# Reading an antibody interface with ZapA

The target is the cell division protein ZapA from Gammaproteobacteria: MSVSQPVLAVTVFGRDYQFKVPQGQQTQLQQLADSLNEKLSVLHSQSPLSSRDQLLVLTTLNTLLELSQLQQQSAQAQHSISNLLQQISGQLKPA

The starting antibody Fv, numbered sequentially along each chain: VH: QVQLQESGPGLVKPSQTLSLTCSFSGFIWNDILVVLGWIRQPSGKGLEWLAYIPTDGQKTYNPSLKSRLTISKDTSKNQVSLKITSVTAADTAVYFCARGEEHKLGYWGQGTLVTVSS VL: DIQMTQSTSSLSASVGDRVTITCRASQRISKSLAWYQQKPGKAVKLLIYYADTLDSGVPSRFSGSGSGTDYTLTISSLQQEDFATYFCQQSFSTPLTFGQGTKLEIK

Predicted structure:
């Protein structure tokens, strides 16, 4: 009868979208939508006659590139931590 | 029917500010992808894009003229305006208002001549 | 800035001729190219956008083609009303830029 799961409406570059979201995640989704709109606005100013689909594809590709770079950075950080721990354990001979 | 109509001063003296107004009709400007703006054509010369403004978001200016250009809108009056400061004879041109989206400038006004002369 | 070059500034032709007008961009523009018709004292008219898409109400004798840097406008059988100046324009990036124009005149 009553809706038990909240629905969040976000506007992305002039078009509304509705999502069922878990409690406590509505603010994060809104912040992601705001970030997406900011990225789309910047790209639109650089190519003001671009279509909606072109802007979305470009933004998506840029985001995937950033994700790939962050994944590479995370792997490098884990490797560096592993080397440091091995180095520390080699210096520590207690026990 | 989509219509764009330019209005301007006709004659402007050097060093003054040129002000142009574009009145539009035949559509409701509520699509963020639709831009309105200005293109000029000096006599016997090519077309030069000046500026575009969306319904919401960042304005876009031709970098070669950016320091002298201001584009603005008044949606309650269905108008878009352009100001060009510190004009010279090089600013003498026919000025067109245009609507753009989707890799096309689909609608143009008929243009208004502005002459910069002392 | 992306420069648009129309190598022919003036072209003479007769009614019924097939006419081709070329436009070259200084870099790839991903078919983000439009063609316009300008007659003295009249509003500029869009003919073709996205390189090869005919605008609504434009006669089918007009067509566009090309990719990368090289683009063409073709009029398959020239009519009396087609004598005008034709401009290409790129919309790939700002500043939006136009070719110098090709004036099509009666021979």
């Amino acid at each position: 009868m009553s809706v038990s799961q909240p629905v969040l409406a976000v506007t992305v570059f002039g078009r509304d979208y509705q999502f069922k979201v878990p409690q406590g995640q509505q603010t994060q989704l809104q912040q992601l939508a705001d970030s997406l709109n900011e990225k789309l606005s910047v790209l639109h100013s650089q190519s003001p006659l671009s279509s909606r689909d072109q802007l979305l594809v470009l933004t998506t590709l840029n985001t995937l590139l950033e994700l790939s770079q962050l994944q590479q950075q995370s792997a490098q950080a884990q490797h560096s931590i592993s080397n440091l721990l091995q180095q520390i354990s080699g210096q520590l001979k207690p026990a | 029917q989509v219509q764009l109509q330019e209005s301007g001063p006709g004659l402007v003296k050097p060093s003054q500010t040129l002000s142009l107004t574009c009145s539009f009709s035949g559509f409701i400007w509520n699509d963020i992808l639709v831009v309105l703006g200005w293109i000029r054509q000096p006599s016997g010369k090519g077309l030069e894009w000046l500026a575009y403004i969306p319904t919401d978001g960042q304005k876009t200016y031709n970098p070669s003229l950016k320091s002298r250009l201001t584009i603005s809108k008044d949606t309650s009056k269905n108008q878009v305006s352009l100001k060009i400061t510190s004009v010279t004879a090089a600013d003498t041109a026919v000025y067109f208002c245009a609507r753009g989206e989707e890799h096309k400038l689909g609608y143009w006004g008929q243009g208004t001549l502005v002459t910069v002369s002392s | 800035d992306i420069q648009m070059t129309q190598s022919t500034s003036s072209l003479s032709a007769s009614v019924g001729d097939r006419v081709t007008i070329t436009c070259r961009a200084s870099q790839r523009i991903s078919k983000s190219l439009a063609w316009y018709q300008q007659k003295p004292g009249k509003a500029v008219k869009l003919l073709i956008y996205y390189a090869d898409t005919l605008d609504s109400g434009v006669p089918s004798r007009f067509s566009g083609s090309g990719s990368g840097t090289d683009y063409t406008l073709t009029i398959s059988s020239l009519q009396q009303e087609d004598f005008a100046t034709y401009f290409c324009q790129q919309s790939f990036s700002t500043p939006l830029t136009f070719g110098q124009g090709t004036k099509l005149e009666i021979k």

All structures and binding changes here are computed predictions, not lab measurements.

## VH CDR-H1 and the ZapA F13 loop

Candidate 1 combines VH I32R with VL T94S. VH I32 rests against ZapA F13, while VL T94 touches ZapA P48 and shares a backbone hydrogen bond with Q46. (Residues without a VH or VL label are always ZapA's.) Under these substitutions, predicted affinity moves upward, making this the running best. The arginine keeps F13 and adds a hydrogen bond to H44, which may outweigh the serine's loss of P48. The Q46 bond, needing only backbone, survives.

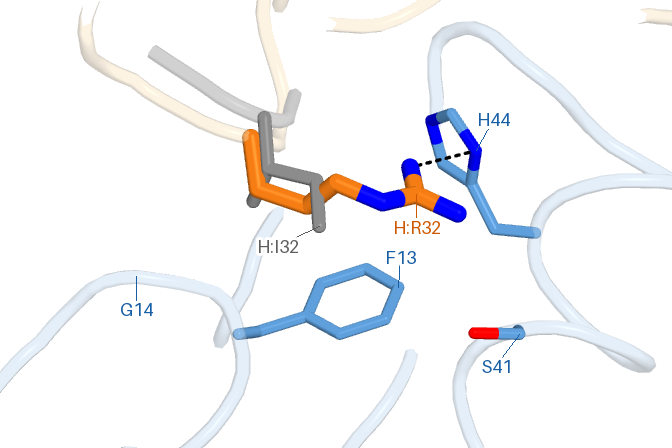
VH I32R, with the old side chain gray, the new one orange, and ZapA F13, G14, S41 and H44 blue. In every panel, a dashed line is a polar contact in that particular model; some don't hold up in repeat predictions, and the text doesn't count them.

Candidate 2 adds VH R32P and VH Y52F, replacing that arginine and a tyrosine lying against P48. Calculations indicate that the pair favors complex formation, so both carry forward. Proline covers F13 and G14, and phenylalanine reaches P48 and L49. H44 now bonds to the VH L33 backbone, and VH T60 meets P48. Proline may steady the loop while phenylalanine suits the nonpolar patch, but their contributions can't be separated.

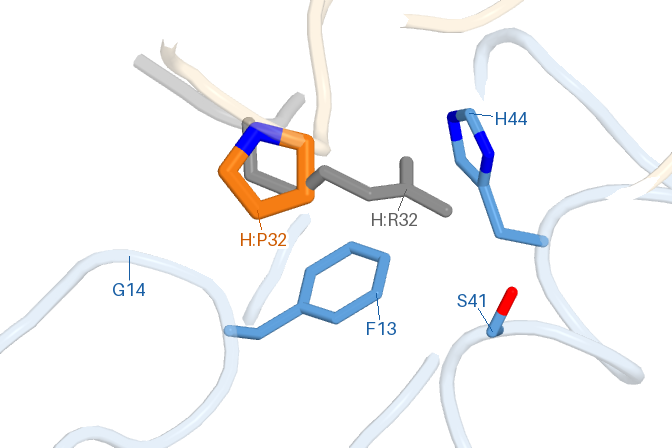
VH R32P beside ZapA F13, G14, S41 and H44.

Candidate 3 tries VH P32V at the F13 and G14 contact, plus VH G57E, where glycine grazes S41. The predicted hold on ZapA is looser, and the running best stands. Valine loses G14 and glutamate finds no steady partner, although VH D56 and VH T60 gain hydrogen bonds. Losing either proline's fit or glycine's backbone freedom could be responsible.

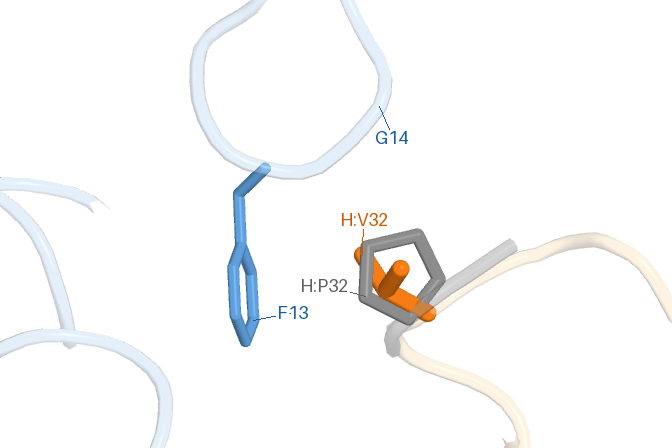
VH P32V with ZapA F13 and G14.

## Around ZapA L49, S45 and R52

Candidate 4 makes VL Y50Q and VL L96V. The tyrosine only brushes Q54, and the leucine sits against L49. The change is roughly neutral for predicted binding and isn't kept. Glutamine has no consistent contact and valine hardly reaches L49. Meanwhile VH V35 picks up P48, and VH H103 trades packing against L49 for S51, so small gains may offset small losses.

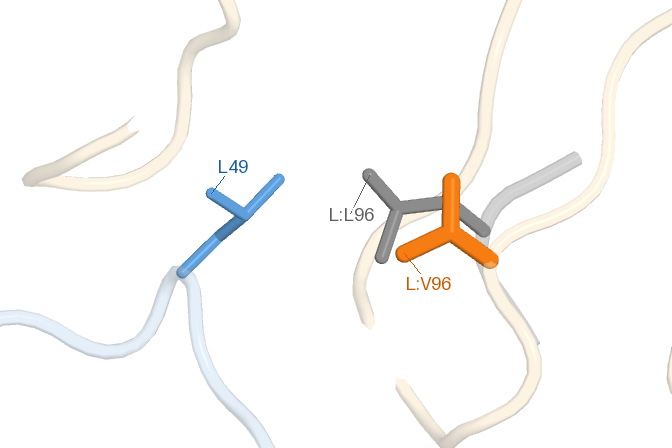
VL L96V next to ZapA L49.

Candidate 5 pairs VH P32Y, over F13 and G14, with VH Q58A, where glutamine leans on S45. Modelled affinity moves downward. Tyrosine retains both of proline's partners, but alanine only skims S41 and S45, and VH T60 leaves P48. Thinner packing along the S45 helix is a plausible cost, as is a less constrained CDR-H1.

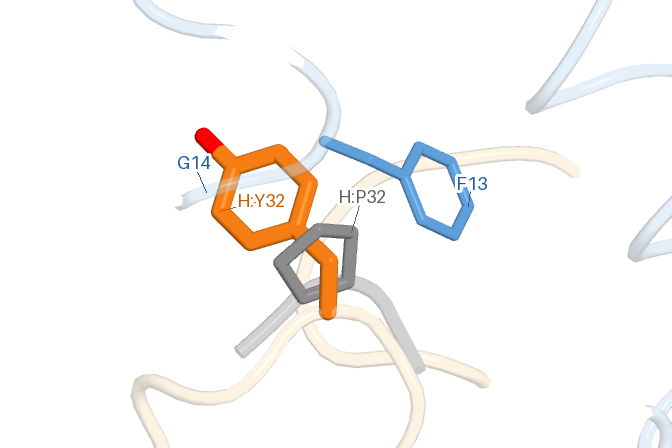
VH P32Y alongside ZapA F13 and G14.

Candidate 6 combines VH D31Y with VL L96V, replacing an aspartate salt-bridged to R52 and the leucine against L49. Calculations indicate that this disfavors complex formation. Tyrosine settles on G14 without the bridge, valine still meets L49, and VH E102 loses its backbone bond to L49. Since VL L96V also appears in the neutral candidate 4, the missing charge pair is the likelier cause.

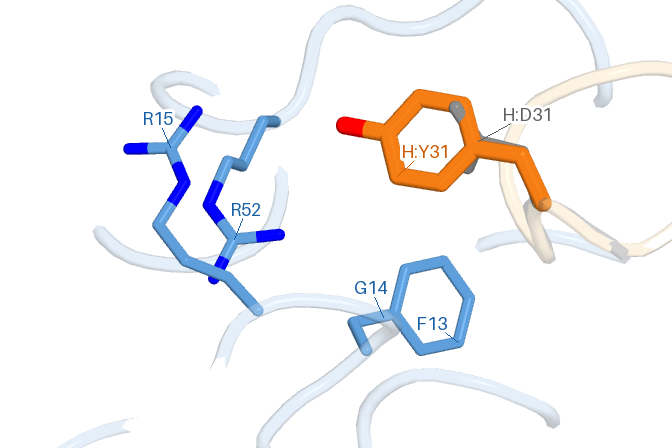
VH D31Y among ZapA F13, G14, R15 and R52.

Candidate 7 carries VH L33D and VH H103N. The leucine lies against F13 and R52, with its backbone bonded to H44. The histidine contacts L49, S50 and Q54, hydrogen bonding to Q54 and, backbone to backbone, to L49. The predicted hold is far looser. Aspartate makes only glancing contacts, while asparagine keeps both bonds but none of the packing. Hydrogen bonds alone apparently can't replace the surface these two side chains cover.

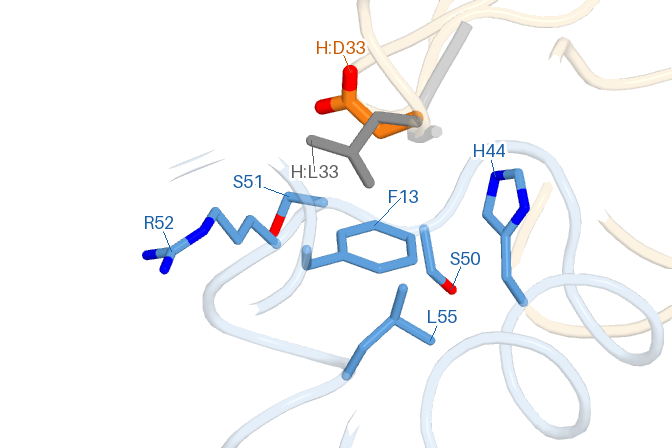
VH L33D with ZapA F13, H44, S50, S51, R52 and L55.

Candidate 8 introduces VH D31W and VH L33H, changing both the salt bridge to R52 and the leucine against F13 and R52. The change badly hurts predicted binding. The complex has no reliable modelled arrangement, so new contacts can't be read. Removing charge pairing and aliphatic packing together may leave this patch poorly matched.

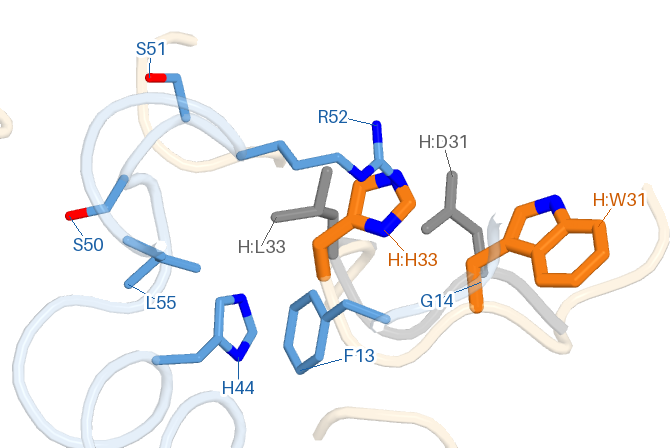
VH L33H and VH D31W laid onto the earlier design's pose, near ZapA F13, G14, H44 and R52.

## The loops facing ZapA S45 to L49

Candidate 9 makes VH G100E and VL S94F, at small residues that lightly touch L49 and Q46, respectively. Predicted affinity moves sharply downward. The Fv can't be placed with confidence, which leaves the reason speculative: a charge beside L49 could be costly, or either larger side chain could crowd the loop.

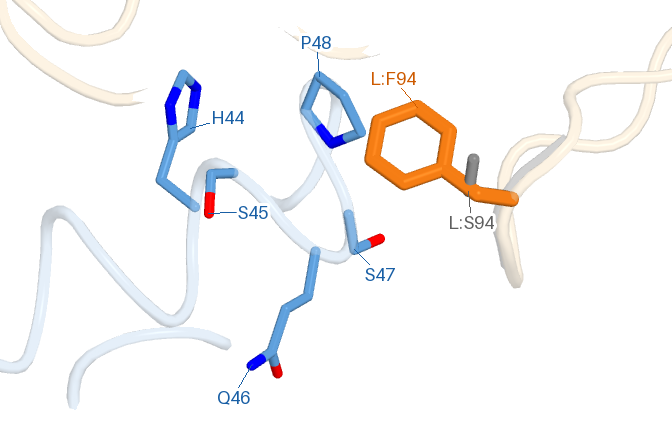
VL S94F overlaid on the earlier design's pose, with ZapA H44 through P48.

Candidate 10 tries VH Q58T, at the S45 contact, with VH G100I, at the fringe of L49. Calculations indicate that this strongly disfavors complex formation. Again, no trustworthy binding geometry emerges. This candidate and the previous one both replace VH G100, hinting that CDR-H3 needs glycine's size or flexibility there, though neither tests it alone.

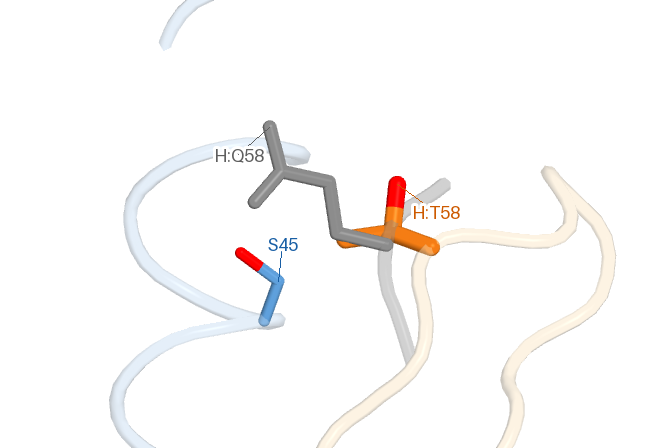
VH Q58T with ZapA S45.

Candidate 11 combines VH P32I, over F13 and G14, with VH V35I, where valine just reaches H44, P48 and L49. The predicted hold is looser, so candidate 2 remains the running best. VH I35 sits more fully against P48 and L49, and VH Q58 and VH T60 gain contacts. However, VH I32 misses G14, VH F52 leaves L49, and the backbone bonds from VH L33 and VH E102 disappear. The added bulk may displace its neighbors.

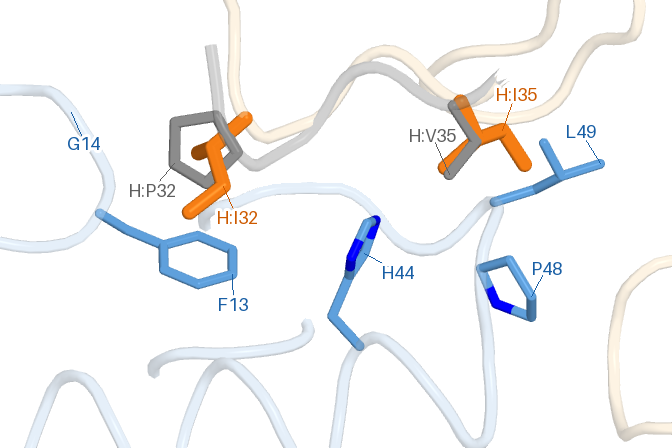
VH P32I and VH V35I with ZapA F13, G14, H44, P48 and L49.

## VH CDR-H2 and VL CDR-L3

Candidate 12 makes VH Q58R and VL S94I. The glutamine rests on S45, and the serine grazes Q46. The change helps predicted binding, and this becomes the running best. Arginine forms a salt bridge with E38, hydrogen bonds to S41 and lies along V42 and S45, while isoleucine covers Q46 and P48. VH D56 bonds to S41, VH T60 exchanges its packing for a bond to the S45 backbone, and VH E102 loses its L49 bond. A long cationic side chain seems suited to this helix and its glutamate, but isoleucine's packing may contribute too.

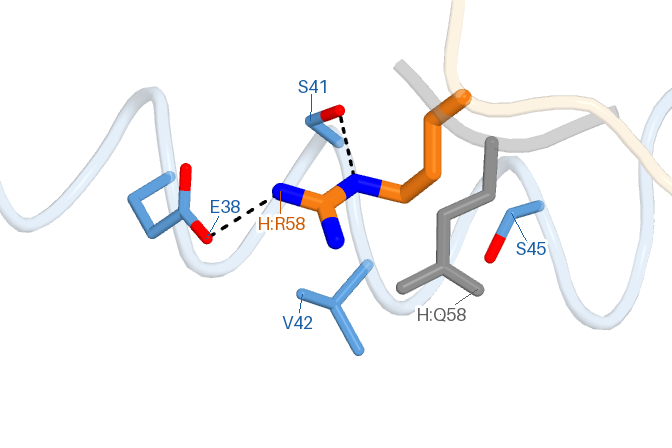
VH Q58R with ZapA E38, S41, V42 and S45.

Candidate 13 tries VH D56K and VL I94T, replacing the aspartate bonded to S41 and the isoleucine over Q46 and P48. Computed affinity moves downward. Threonine keeps P48 and hydrogen bonds to the Q46 backbone, but lysine has no stable partner, and VH R58 also loses its S41 bond. A second positive charge near that arginine may disturb the network, at a cost that new backbone bonds elsewhere don't repay.

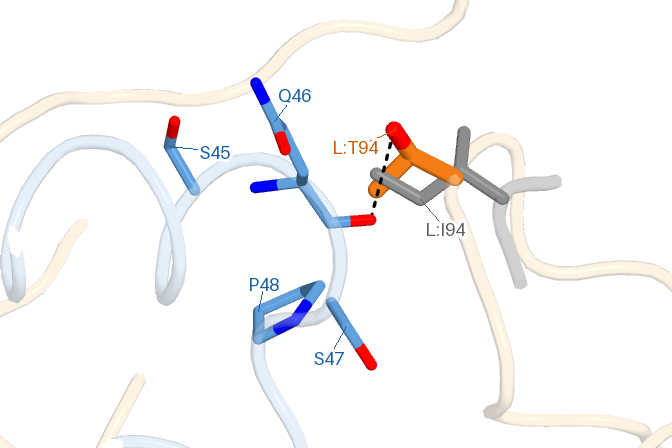
VL I94T beside ZapA S45, Q46, S47 and P48.

## VH CDR-H3 alongside CDR-H1

Candidate 14 pairs VH P32H, at F13 and G14, with VH L105N, where leucine presses against L49. Calculations indicate that the pair disfavors complex formation. Histidine keeps both contacts and adds a bond to the G14 backbone, whereas asparagine scarcely meets L49. A polar amide is probably a poor partner for that leucine, though losing proline may also matter.

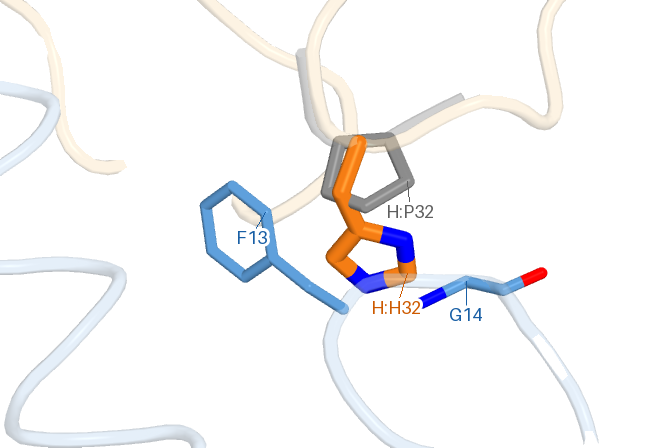
VH P32H near ZapA F13 and G14.

Candidate 15 carries VH D31S and VH K104L. The aspartate pairs with R52, and the lysine only brushes L49. The predicted hold is far looser. Serine makes no lasting contact, and leucine stays as marginal as lysine. The lost salt bridge is the visible explanation, consistent with candidates 6 and 8, but the contacts don't explain why the drop is so large.

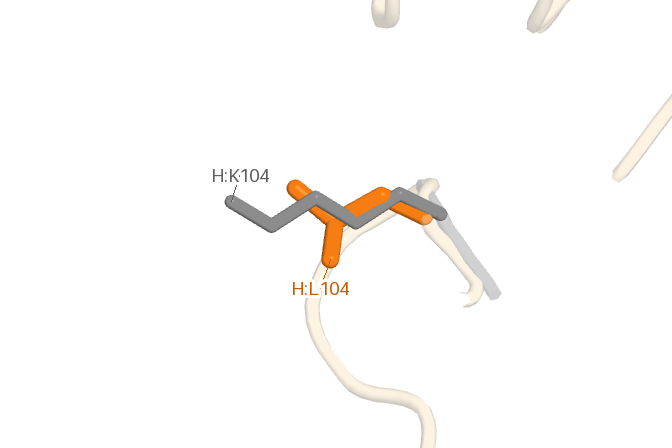
VH K104L, with no ZapA residue close enough to be drawn.

Candidate 16 combines VH P32V with VH E102Y, replacing the proline on F13 and G14 and a glutamate against S51. The change hurts predicted binding. Tyrosine keeps S51 and regains the backbone bond to L49, but valine again misses G14, and VH H103 loses S51. The parallel with candidate 3 points toward the valine without isolating it.

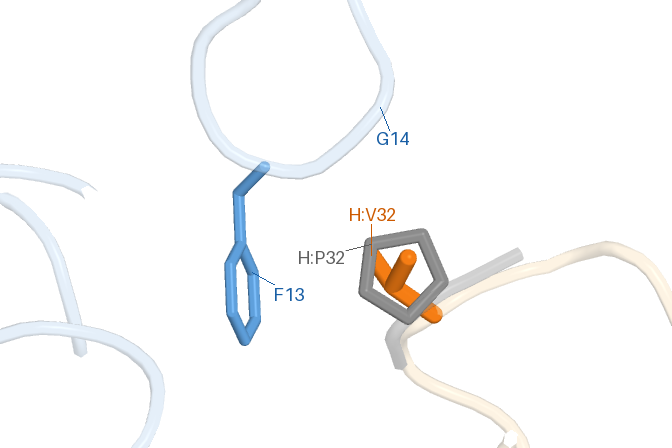
VH P32V shown with ZapA F13 and G14.

Candidate 17 makes VH E102W and VH H103N. Both old residues touch S51, and the histidine also bonds to L49 and Q54. Predicted affinity moves downward. Tryptophan contacts S51 and bonds to the L49 backbone, while asparagine keeps its hydrogen bonds but sheds the packing. As in candidate 7, the histidine ring may offer a fit that an amide can't.

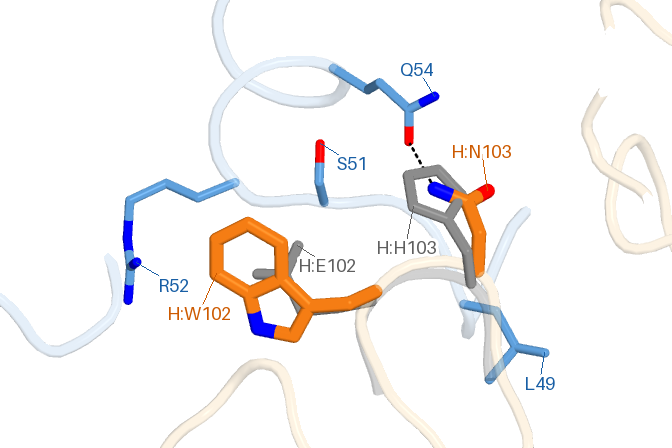
VH H103N and VH E102W with ZapA L49, S51, R52 and Q54.

## The whole interface

The overall best is candidate 12, carrying VH I32P, VH Y52F, VH Q58R and VL T94I relative to the start. Its predicted binding is far better than the starting design's, with moderate confidence in the modelled interface.

Its sequence: VH: QVQLQESGPGLVKPSQTLSLTCSFSGFIWNDPLVVLGWIRQPSGKGLEWLAFIPTDGRKTYNPSLKSRLTISKDTSKNQVSLKITSVTAADTAVYFCARGEEHKLGYWGQGTLVTVSS VL: DIQMTQSTSSLSASVGDRVTITCRASQRISKSLAWYQQKPGKAVKLLIYYADTLDSGVPSRFSGSGSGTDYTLTISSLQQEDFATYFCQQSFSIPLTFGQGTKLEIK

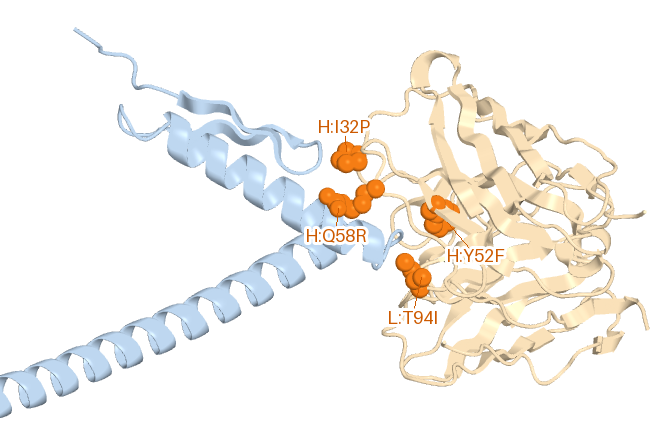
The whole final complex, with ZapA pale blue, the Fv pale orange, and side chains that differ from the start as orange spheres.

Because the substitutions come in pairs, preferences at single positions are inferences. Around ZapA F13, G14 and R52, the predictions favor an acidic VH D31 for the salt bridge, a rigid VH P32 and an aliphatic VH L33. Along the E38 to S45 helix, they favor a long, positive VH R58 flanked by the hydrogen bonders VH D56 and VH T60. Around P48 and L49, they favor nonpolar cover from VH F52, VH L105, VL I94 and VL L96, where valine may be tolerated at the last of these. VH H103 adds ring packing and bonds to L49 and Q54.

The predictions argue against removing the VH D31 charge, putting polar residues at VH L33 or VH L105, reversing the charge at VH D56, or enlarging VH G100. They also favor keeping existing packing and salt bridges over trading them for an extra hydrogen bond.